Target, a restriction endonuclease from Acinetobacter (possibly one domain of it): MHMPNGYQISMLFQNFIRTNHDIIQANESEFDFLDRCAWPKAQHMRSLLEQCLNNYPVIEQPEIIARLKSGDPRQFTSTTFELLLHQYLINQNFTLSPHPELANDSAKRPDFLVTCPDGNQFYLEAICTSESDGKNDSTG

Starting minibinder: MKKLITIEEAIEILAEFLRAFRRAFKPPKGDPPDDKFSVIVEPRPENGLYRIRIEAVADSSRFPFFL

Modelled complex:
Amino acid sequence: MHMPNGYQISMLFQNFIRTNHDIIQANESEFDFLDRCAWPKAQHMRSLLEQCLNNYPVIEQPEIIARLKSGDPRQFTSTTFELLLHQYLINQNFTLSPHPELANDSAKRPDFLVTCPDGNQFYLEAICTSESDGKNDSTG
Amino acid sequence: MKKLITIEEAIEILAEFLRAFRRAFKPPKGDPPDDKFSVIVEPRPENGLYRIRIEAVADSSRFPFFL
């Protein structure tokens, strides 16, 4: 993470001095655990997620925040997958444009139109599901 | 002209991401099978562009993230 310290906007996590080093509790969501945890690795992960979110397409940011804070571990994992993938690719100088329109008005719109550093393009669809029951995440 | 990124190079970059993600979300009882992580190129282009689908199946068990 190479953001200036005074530049990063905190969109997800509270800003306070953390003292709680407990492991994750049985009824605690991953977001709540991460938000209160004093571990150095938790601070690194919070900073990474803030960076990823700040670089994510602005129009999508409110939905991303809601999914991370939902208390649903499936939504936390899948949203973290999407944020990390997006950041990984922009670090490689790719550009990701969300939800491109297709000529045939397809119901299966890809997540992104990806532009490579040389200008070549492809559509990207990113799917992360739970091993326990992927049907509950993506189907009615 | 900058170095061109072929579709094969894009697939390899996405596969590297999946390996990193797989290690970060290691399940409690061993490594997830390789067939739970894939990079798939759809065979029919749309608007002259290929669609690449990247898939991961993660255990939704509660555990801290590893960096």

The binder's first helix lies against a hydrophobic patch formed by the target's Phe81, Leu84, Leu85 and Tyr88. Its second strand pairs with the target strand around Tyr123 to Thr129, and its tail reaches the target's Phe33 and Met45. All complexes here are modeled, so every outcome is a prediction rather than a measurement.

Each trial mutates the reference, the best design so far. Mutated residues are the binder's, and the residues they touch are the target's.

Problem: Trial 1 puts tyrosine in place of Lys3, which grazes Asp118, and threonine in place of Ile52, which rests on Phe122 within the paired strand. What happens?

Solution: A large loss is predicted. Tyr3 finds no steady partner. Thr52 keeps the contact and backbone hydrogen bonds, but probably suits Phe122 less well, being smaller and more polar.

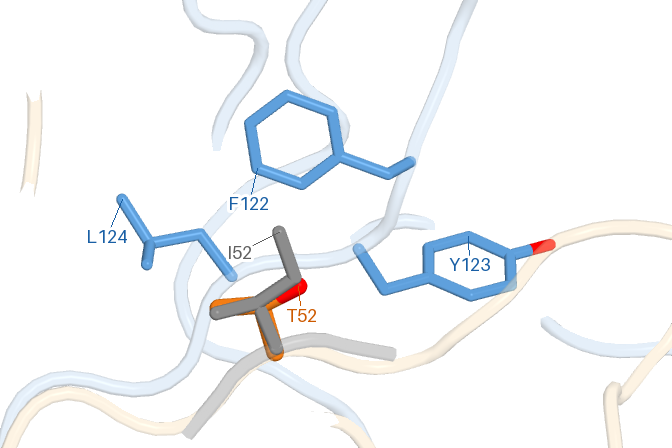
Threonine in place of Ile52 near target Phe122, with the old side chain gray, the new orange and target residues blue. Only one of the repeated predictions is pictured each time, with dashes for its possible hydrogen bonds; a bond that most other predictions lack is treated as absent in the text.

Problem: What follows from glutamate in place of Lys3 (grazing Asp118), arginine in place of Ile52 (on Phe122), glycine in place of Ala56 (on Phe81) and isoleucine in place of Pro64 (on Phe33)?

Solution: The predicted effect is strongly negative, and no reliable pose emerges. A charge against Phe122 and a flexible glycine in the strand are both plausible causes.

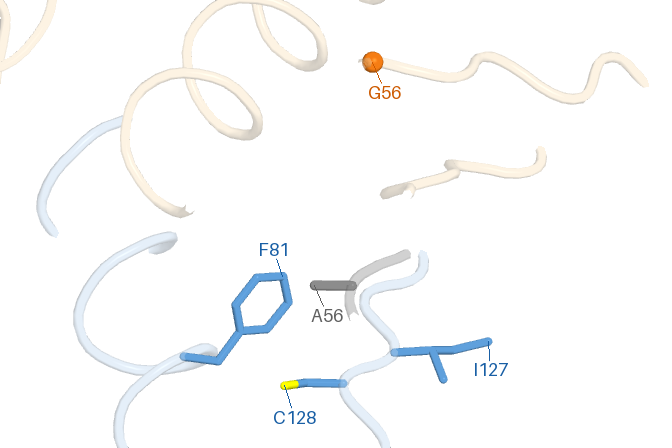
Glycine in place of Ala56, overlaid on the reference pose near target Phe81 and Ile127.

Problem: Trial 3 has lysine in place of Ile5 (touching Cys116, Pro117, Asp118 and Asn120), leucine in place of Ile11 (no steady contact), isoleucine in place of Val57 (on Glu131) and valine in place of Ala58 (paired with Thr129 and Glu131). How does it fare?

Solution: It is predicted to improve binding and becomes the reference. Lys5 retains only Pro117, while the other three keep their roles. Valine's preference for strands may help, though no mutation is tested alone.

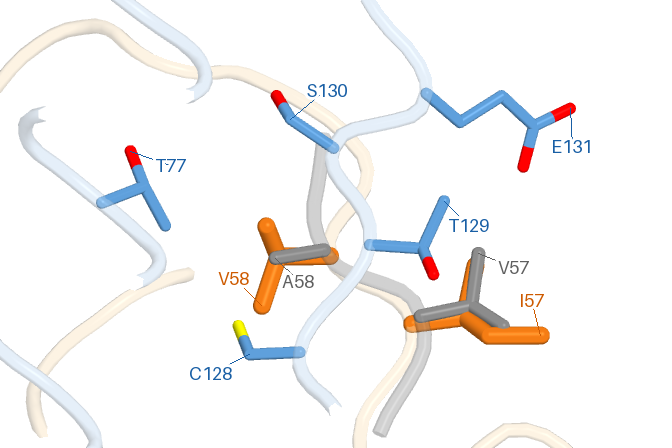
Isoleucine in place of Val57 and valine in place of Ala58, beside target Thr129 and Glu131.

Problem: What about glutamate in place of both Tyr50, whose backbone pairs with Tyr123, and Ile52, on Phe122?

Solution: The pair is predicted to destabilize the complex greatly, leaving its pose uncertain. Position 52 probably tolerates neither charge beside that aromatic ring.

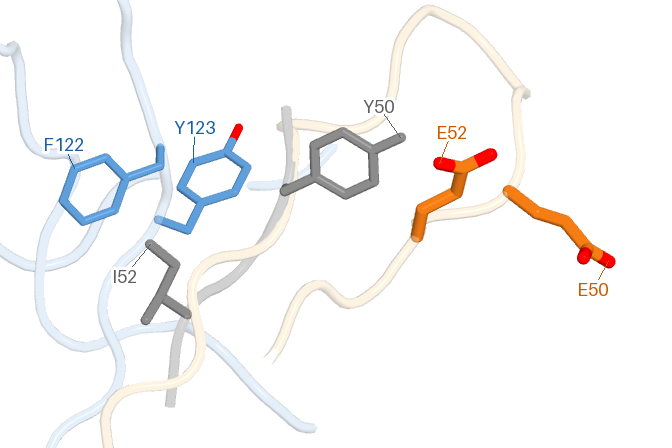
Glutamate in place of Tyr50 and Ile52, overlaid on the reference pose near target Phe122 and Tyr123.

Problem: Trial 5 uses leucine in place of Lys36, salt-bridged to Glu131, and serine in place of Glu46, which brushes Tyr123. What is the effect?

Solution: The predicted effect is negative. Neither newcomer holds a contact, and the missing salt bridge may contribute.

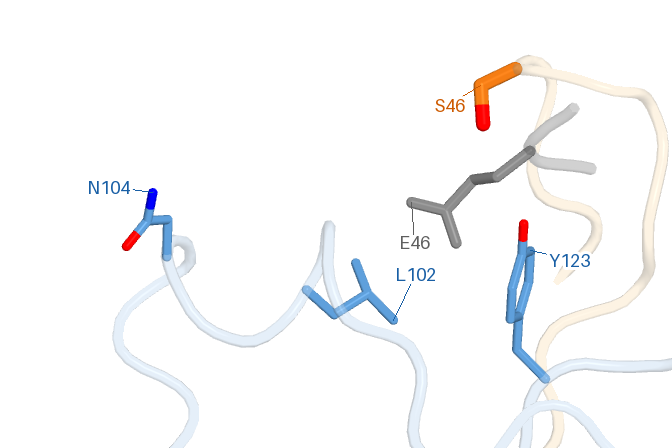
Serine in place of Glu46, near target Leu102 and Tyr123.

Problem: What comes of threonine in place of Ile13 (on Tyr88, Gln92 and Phe94) and tyrosine in place of Leu67 (on Lys41)?

Solution: Predicted binding is essentially unchanged, and the reference stays. Tyr67 loses its contact, but Thr13 still reaches both aromatic rings, suggesting that a smaller branched residue suffices there.

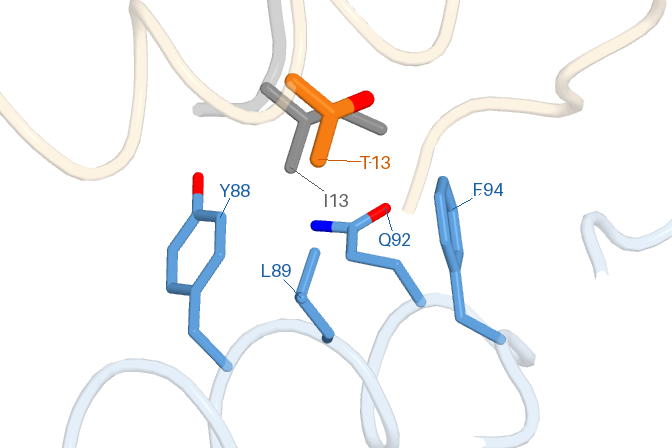
Threonine in place of Ile13, near target Tyr88, Gln92 and Phe94.

Problem: Trial 7 places tyrosine in place of Ala10 (on Phe94 and Phe122) and methionine in place of Leu18 (on Phe81). Which way does it go?

Solution: It is predicted to impair binding. Met18 keeps Phe81, and Tyr10 adds Cys116 and Asn120. The ring may crowd a space suited to alanine, so extra contacts need not help.

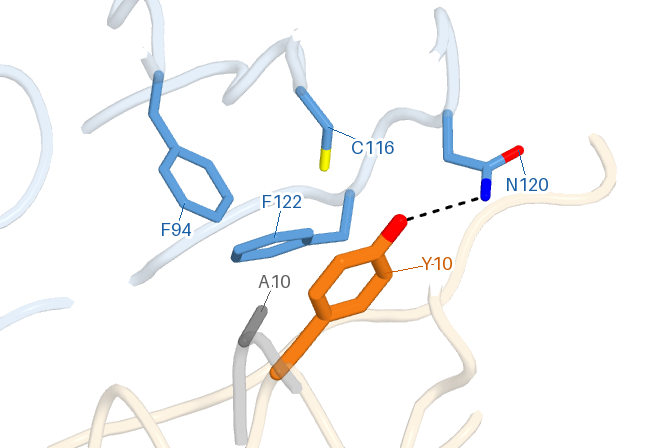
Tyrosine in place of Ala10, among target Phe94, Cys116, Asn120 and Phe122.

Problem: What results from phenylalanine in place of Leu49 (on Gln121 and Tyr123) and lysine in place of Glu55 (on Ile127)?

Solution: The predicted effect is neutral, so neither is kept. Phe49 additionally reaches Leu113, while Lys55 only skims Ile127. Both positions seem tolerant.

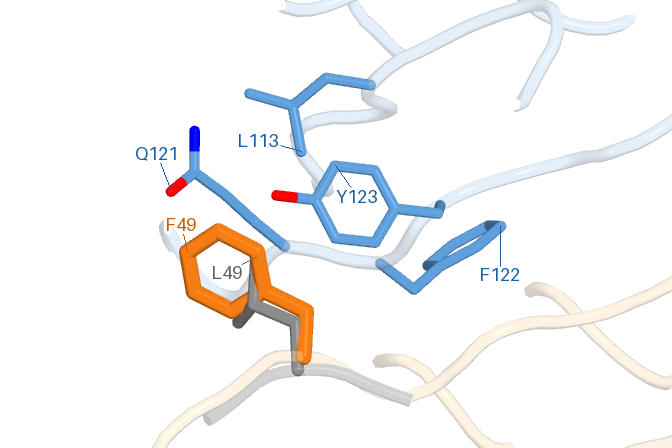
Phenylalanine in place of Leu49, near target Leu113, Gln121 and Tyr123.

Problem: Trial 9 has glutamate in place of Lys5, on Pro117, and leucine in place of Phe25, which has no steady partner. What happens?

Solution: A gain is predicted, and this becomes the reference. Neither new residue holds onto the target, so direct contacts do not explain it. Elsewhere, binder Ser60 gains a backbone bond to target Glu131, while binder Lys36 loses its salt bridge.

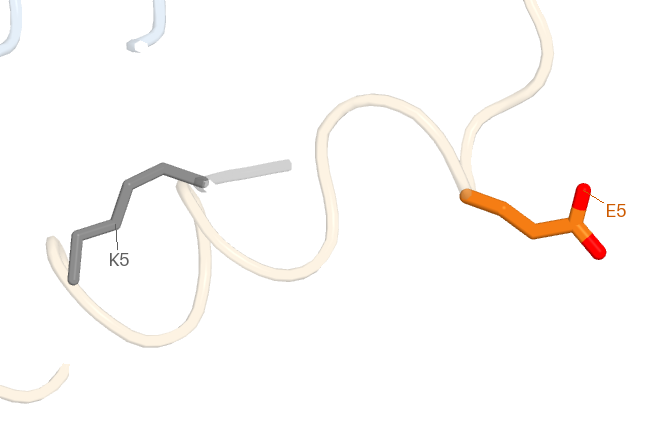
Glutamate in place of Lys5, with the old binder overlaid on the new pose and no target residue near enough to draw.

Problem: How about tyrosine in place of Ile13 (on Tyr88 and Phe94) and leucine in place of Phe66 (on Met45)?

Solution: These are predicted to diminish binding. Tyr13 adds Gln92, but Leu66 lets go of Met45. Either extra bulk at 13 or the loosened tail could be responsible.

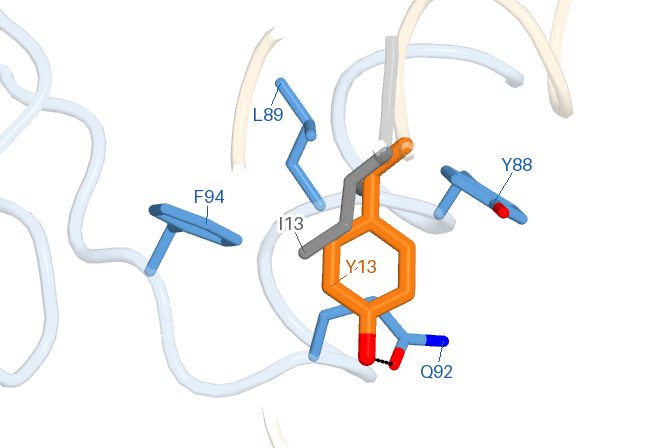
Tyrosine in place of Ile13, near target Tyr88, Gln92 and Phe94.

Problem: Trial 11 combines serine in place of Thr6 (on Asn120), serine in place of Ile7 (grazing Gln121 and Phe122), tryptophan in place of Phe17 (on Phe81, Leu84, Leu85 and Tyr88) and isoleucine in place of Ala56 (on Phe81). What follows?

Solution: The predicted loss is large. The serines make little contact, and Ile56 adds Cys128. Trp17 leaves the hydrophobic patch for Gln92, probably because it is too large to fit.

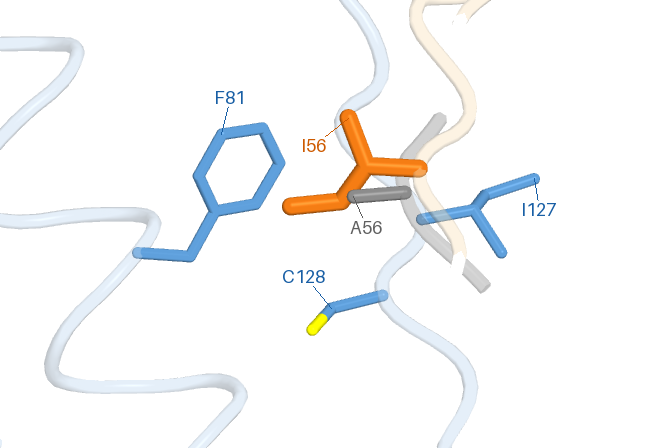
Isoleucine in place of Ala56, near target Phe81, Ile127 and Cys128.

Problem: What is the effect of lysine in place of Phe21 (on Phe81, Leu84 and Cys128) and leucine in place of Ile54 (on Phe81, Leu85, Leu124 and Ala126)?

Solution: They are predicted to impair binding severely. Lys21 keeps only Leu84, and the side chain of Leu54 only Leu85. Both lose Phe81, suggesting that shape matters alongside hydrophobicity.

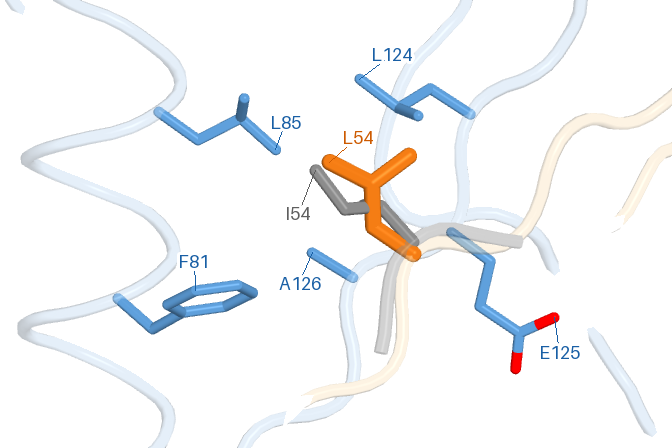
Leucine in place of Ile54, near target Phe81, Leu85, Leu124 and Ala126.

Problem: Trial 13 has tyrosine in place of Phe17 and arginine in place of Phe21 (both on the hydrophobic patch), glutamate in place of Ala56 (on Phe81) and leucine in place of Phe65 (on Met45, Thr80 and Leu84). How does it fare?

Solution: The predicted effect is sharply negative. Tyr17 keeps its packing and hydrogen-bonds to the target backbone, but Leu65 makes only glancing contacts. Arg21 and Glu56 both bring charge against Phe81, which is likely costly.

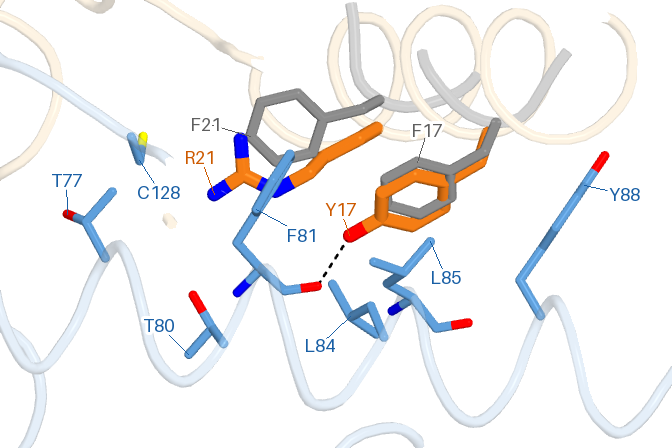
Tyrosine in place of Phe17 and arginine in place of Phe21, near target Phe81, Leu84, Leu85 and Tyr88.

Problem: What comes of glutamine in place of Phe17 (on the patch), phenylalanine in place of Ala56 (on Phe81), alanine in place of Val58 (paired with Thr129 and Glu131) and leucine in place of Phe66 (on Met45)?

Solution: A large loss is predicted, and the binder shifts. Gln17 scarcely reaches Tyr88, Ala58 loses Glu131 and Leu66 loses Met45. Phe56 adds Thr77, which probably cannot compensate for the vacated patch.

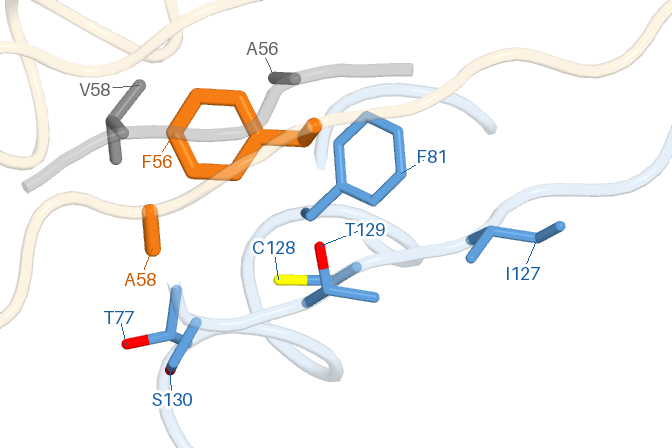
Phenylalanine in place of Ala56 and alanine in place of Val58, near target Thr77, Phe81 and Thr129.

Problem: Trial 15 puts aspartate in place of both Asn47, hydrogen-bonded to Tyr123, and Ser60, backbone-bonded to Glu131. What happens?

Solution: The pair is predicted to boost binding and enters the reference. Asp47 keeps its bond, Asp60 hydrogen-bonds to Ser132, and binder Lys36 regains its salt bridge. These loops plausibly suit charge because they meet polar partners.

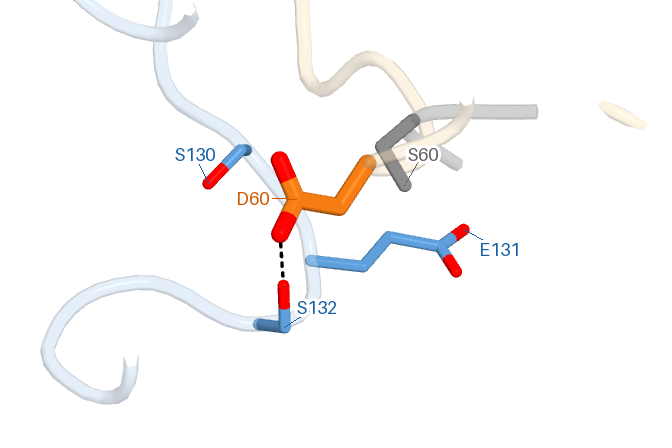
Aspartate in place of Ser60, beside target Ser130, Glu131 and Ser132.

Problem: What about lysine in place of Leu4 (no steady contact) and methionine in place of Ala56 (on Phe81)?

Solution: A loss is predicted. Lys4 stays free, while Met56 adds Cys128. Binder Val58 loses target Thr77, so added bulk may disturb the strand's fit.

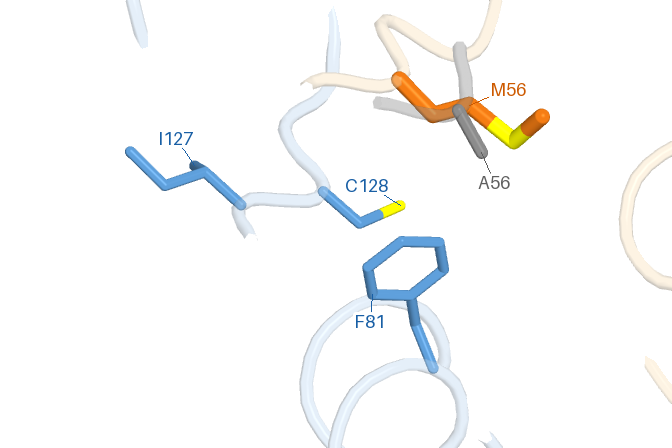
Methionine in place of Ala56, near target Phe81, Ile127 and Cys128.

Problem: Trial 17 uses threonine in place of Ile7 (on Phe122) and lysine in place of Phe17 (on the patch). Which way does it go?

Solution: It is predicted to destabilize the complex greatly. The pose moves, with Thr7 hydrogen-bonding to Asn120 and Lys17 to Tyr88 and Gln92. These bonds apparently cannot replace the ring's packing.

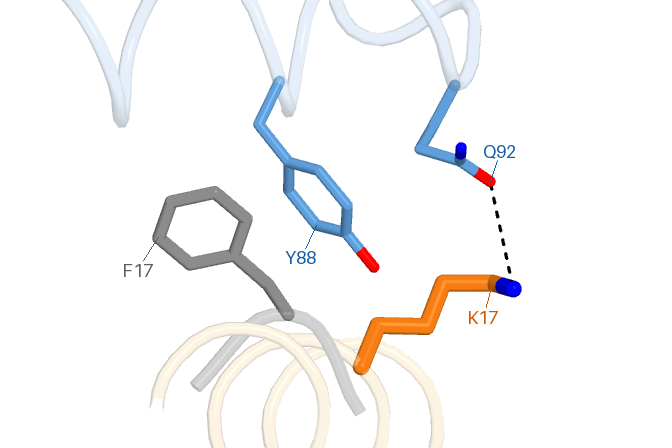
Lysine in place of Phe17 near target Tyr88 and Gln92, with the old binder overlaid on the new pose.

Problem: What results from lysine in place of both Glu5 (no steady contact) and Phe17 (on the patch)?

Solution: The predicted loss is large, with a displaced pose. Lys5 is free and Lys17 retains only Tyr88. Since an earlier reference carried Lys5, position 17 is the likelier cause.

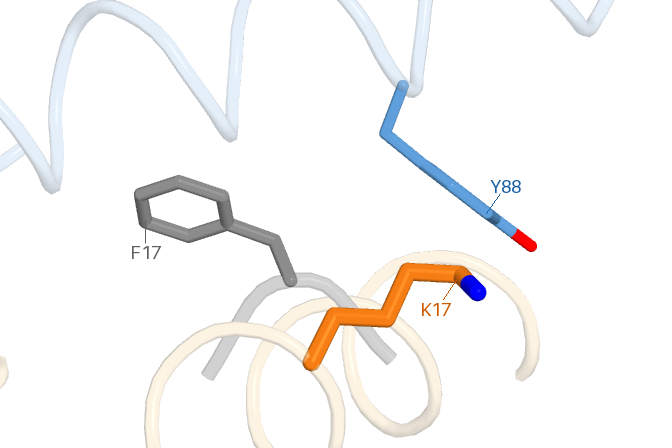
Lysine in place of Phe17 near target Tyr88, with the old binder overlaid on the new pose.

Problem: Trial 19 has glutamine in place of Arg53 (on Glu125 and Ile127), lysine in place of Ile54 (on Leu85 and Ala126), proline in place of Glu55 (brushing Ile127) and asparagine in place of Phe63 (on Glu30, Phe33, Leu34, Met45 and Phe76). What follows?

Solution: They are predicted to diminish binding drastically, and no dependable pose remains. Proline probably distorts the strand, while two hydrophobic anchors turn polar.

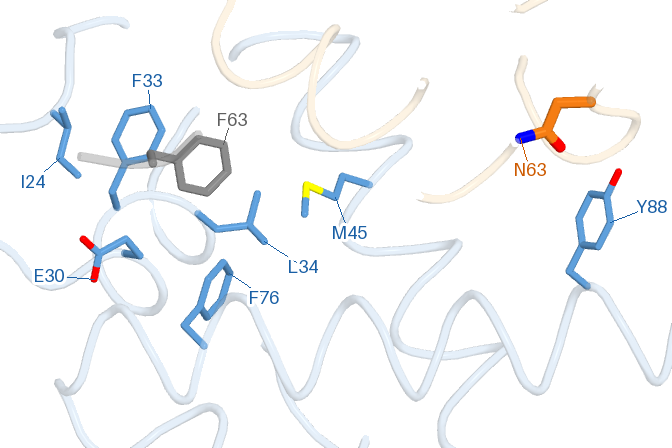
Asparagine in place of Phe63, overlaid on the reference pose near target Phe33, Leu34, Met45 and Phe76.

The best design comes from trial 15 and carries the mutations of trials 3, 9 and 15. It is predicted to bind far better than the start: MKKLETIEEALEILAEFLRAFRRALKPPKGDPPDDKFSVIVEPRPEDGLYRIRIEAIVDDSRFPFFL

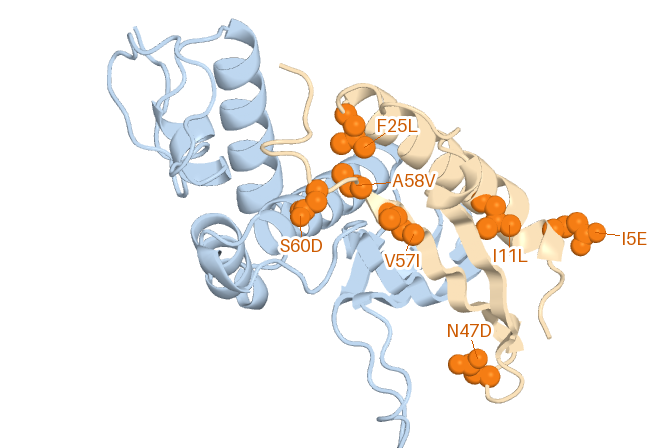
The final complex, with the target pale blue, the binder pale orange and side chains differing from the start as orange spheres.

The predictions favor a hydrophobic core, although every trial changed several residues at once. Binder Phe17 and Phe21 cover the target's patch around Phe81, while Ile52 and Ile54 anchor the paired strand against target Phe122 and Leu85. Small alanines seem best at binder positions 10 and 56. In the tail, large hydrophobic residues such as Phe63 and Phe65 suit the surface around target Met45.

Charge is favored at polar edges, where binder Lys36, Asp47, Arg51 and Asp60 meet target Glu131, Tyr123, Glu125 and Ser132, respectively. The predictions disfavor charged or polar residues in the core, added bulk at 10, 17 or 56, and glycine or proline in the paired strand.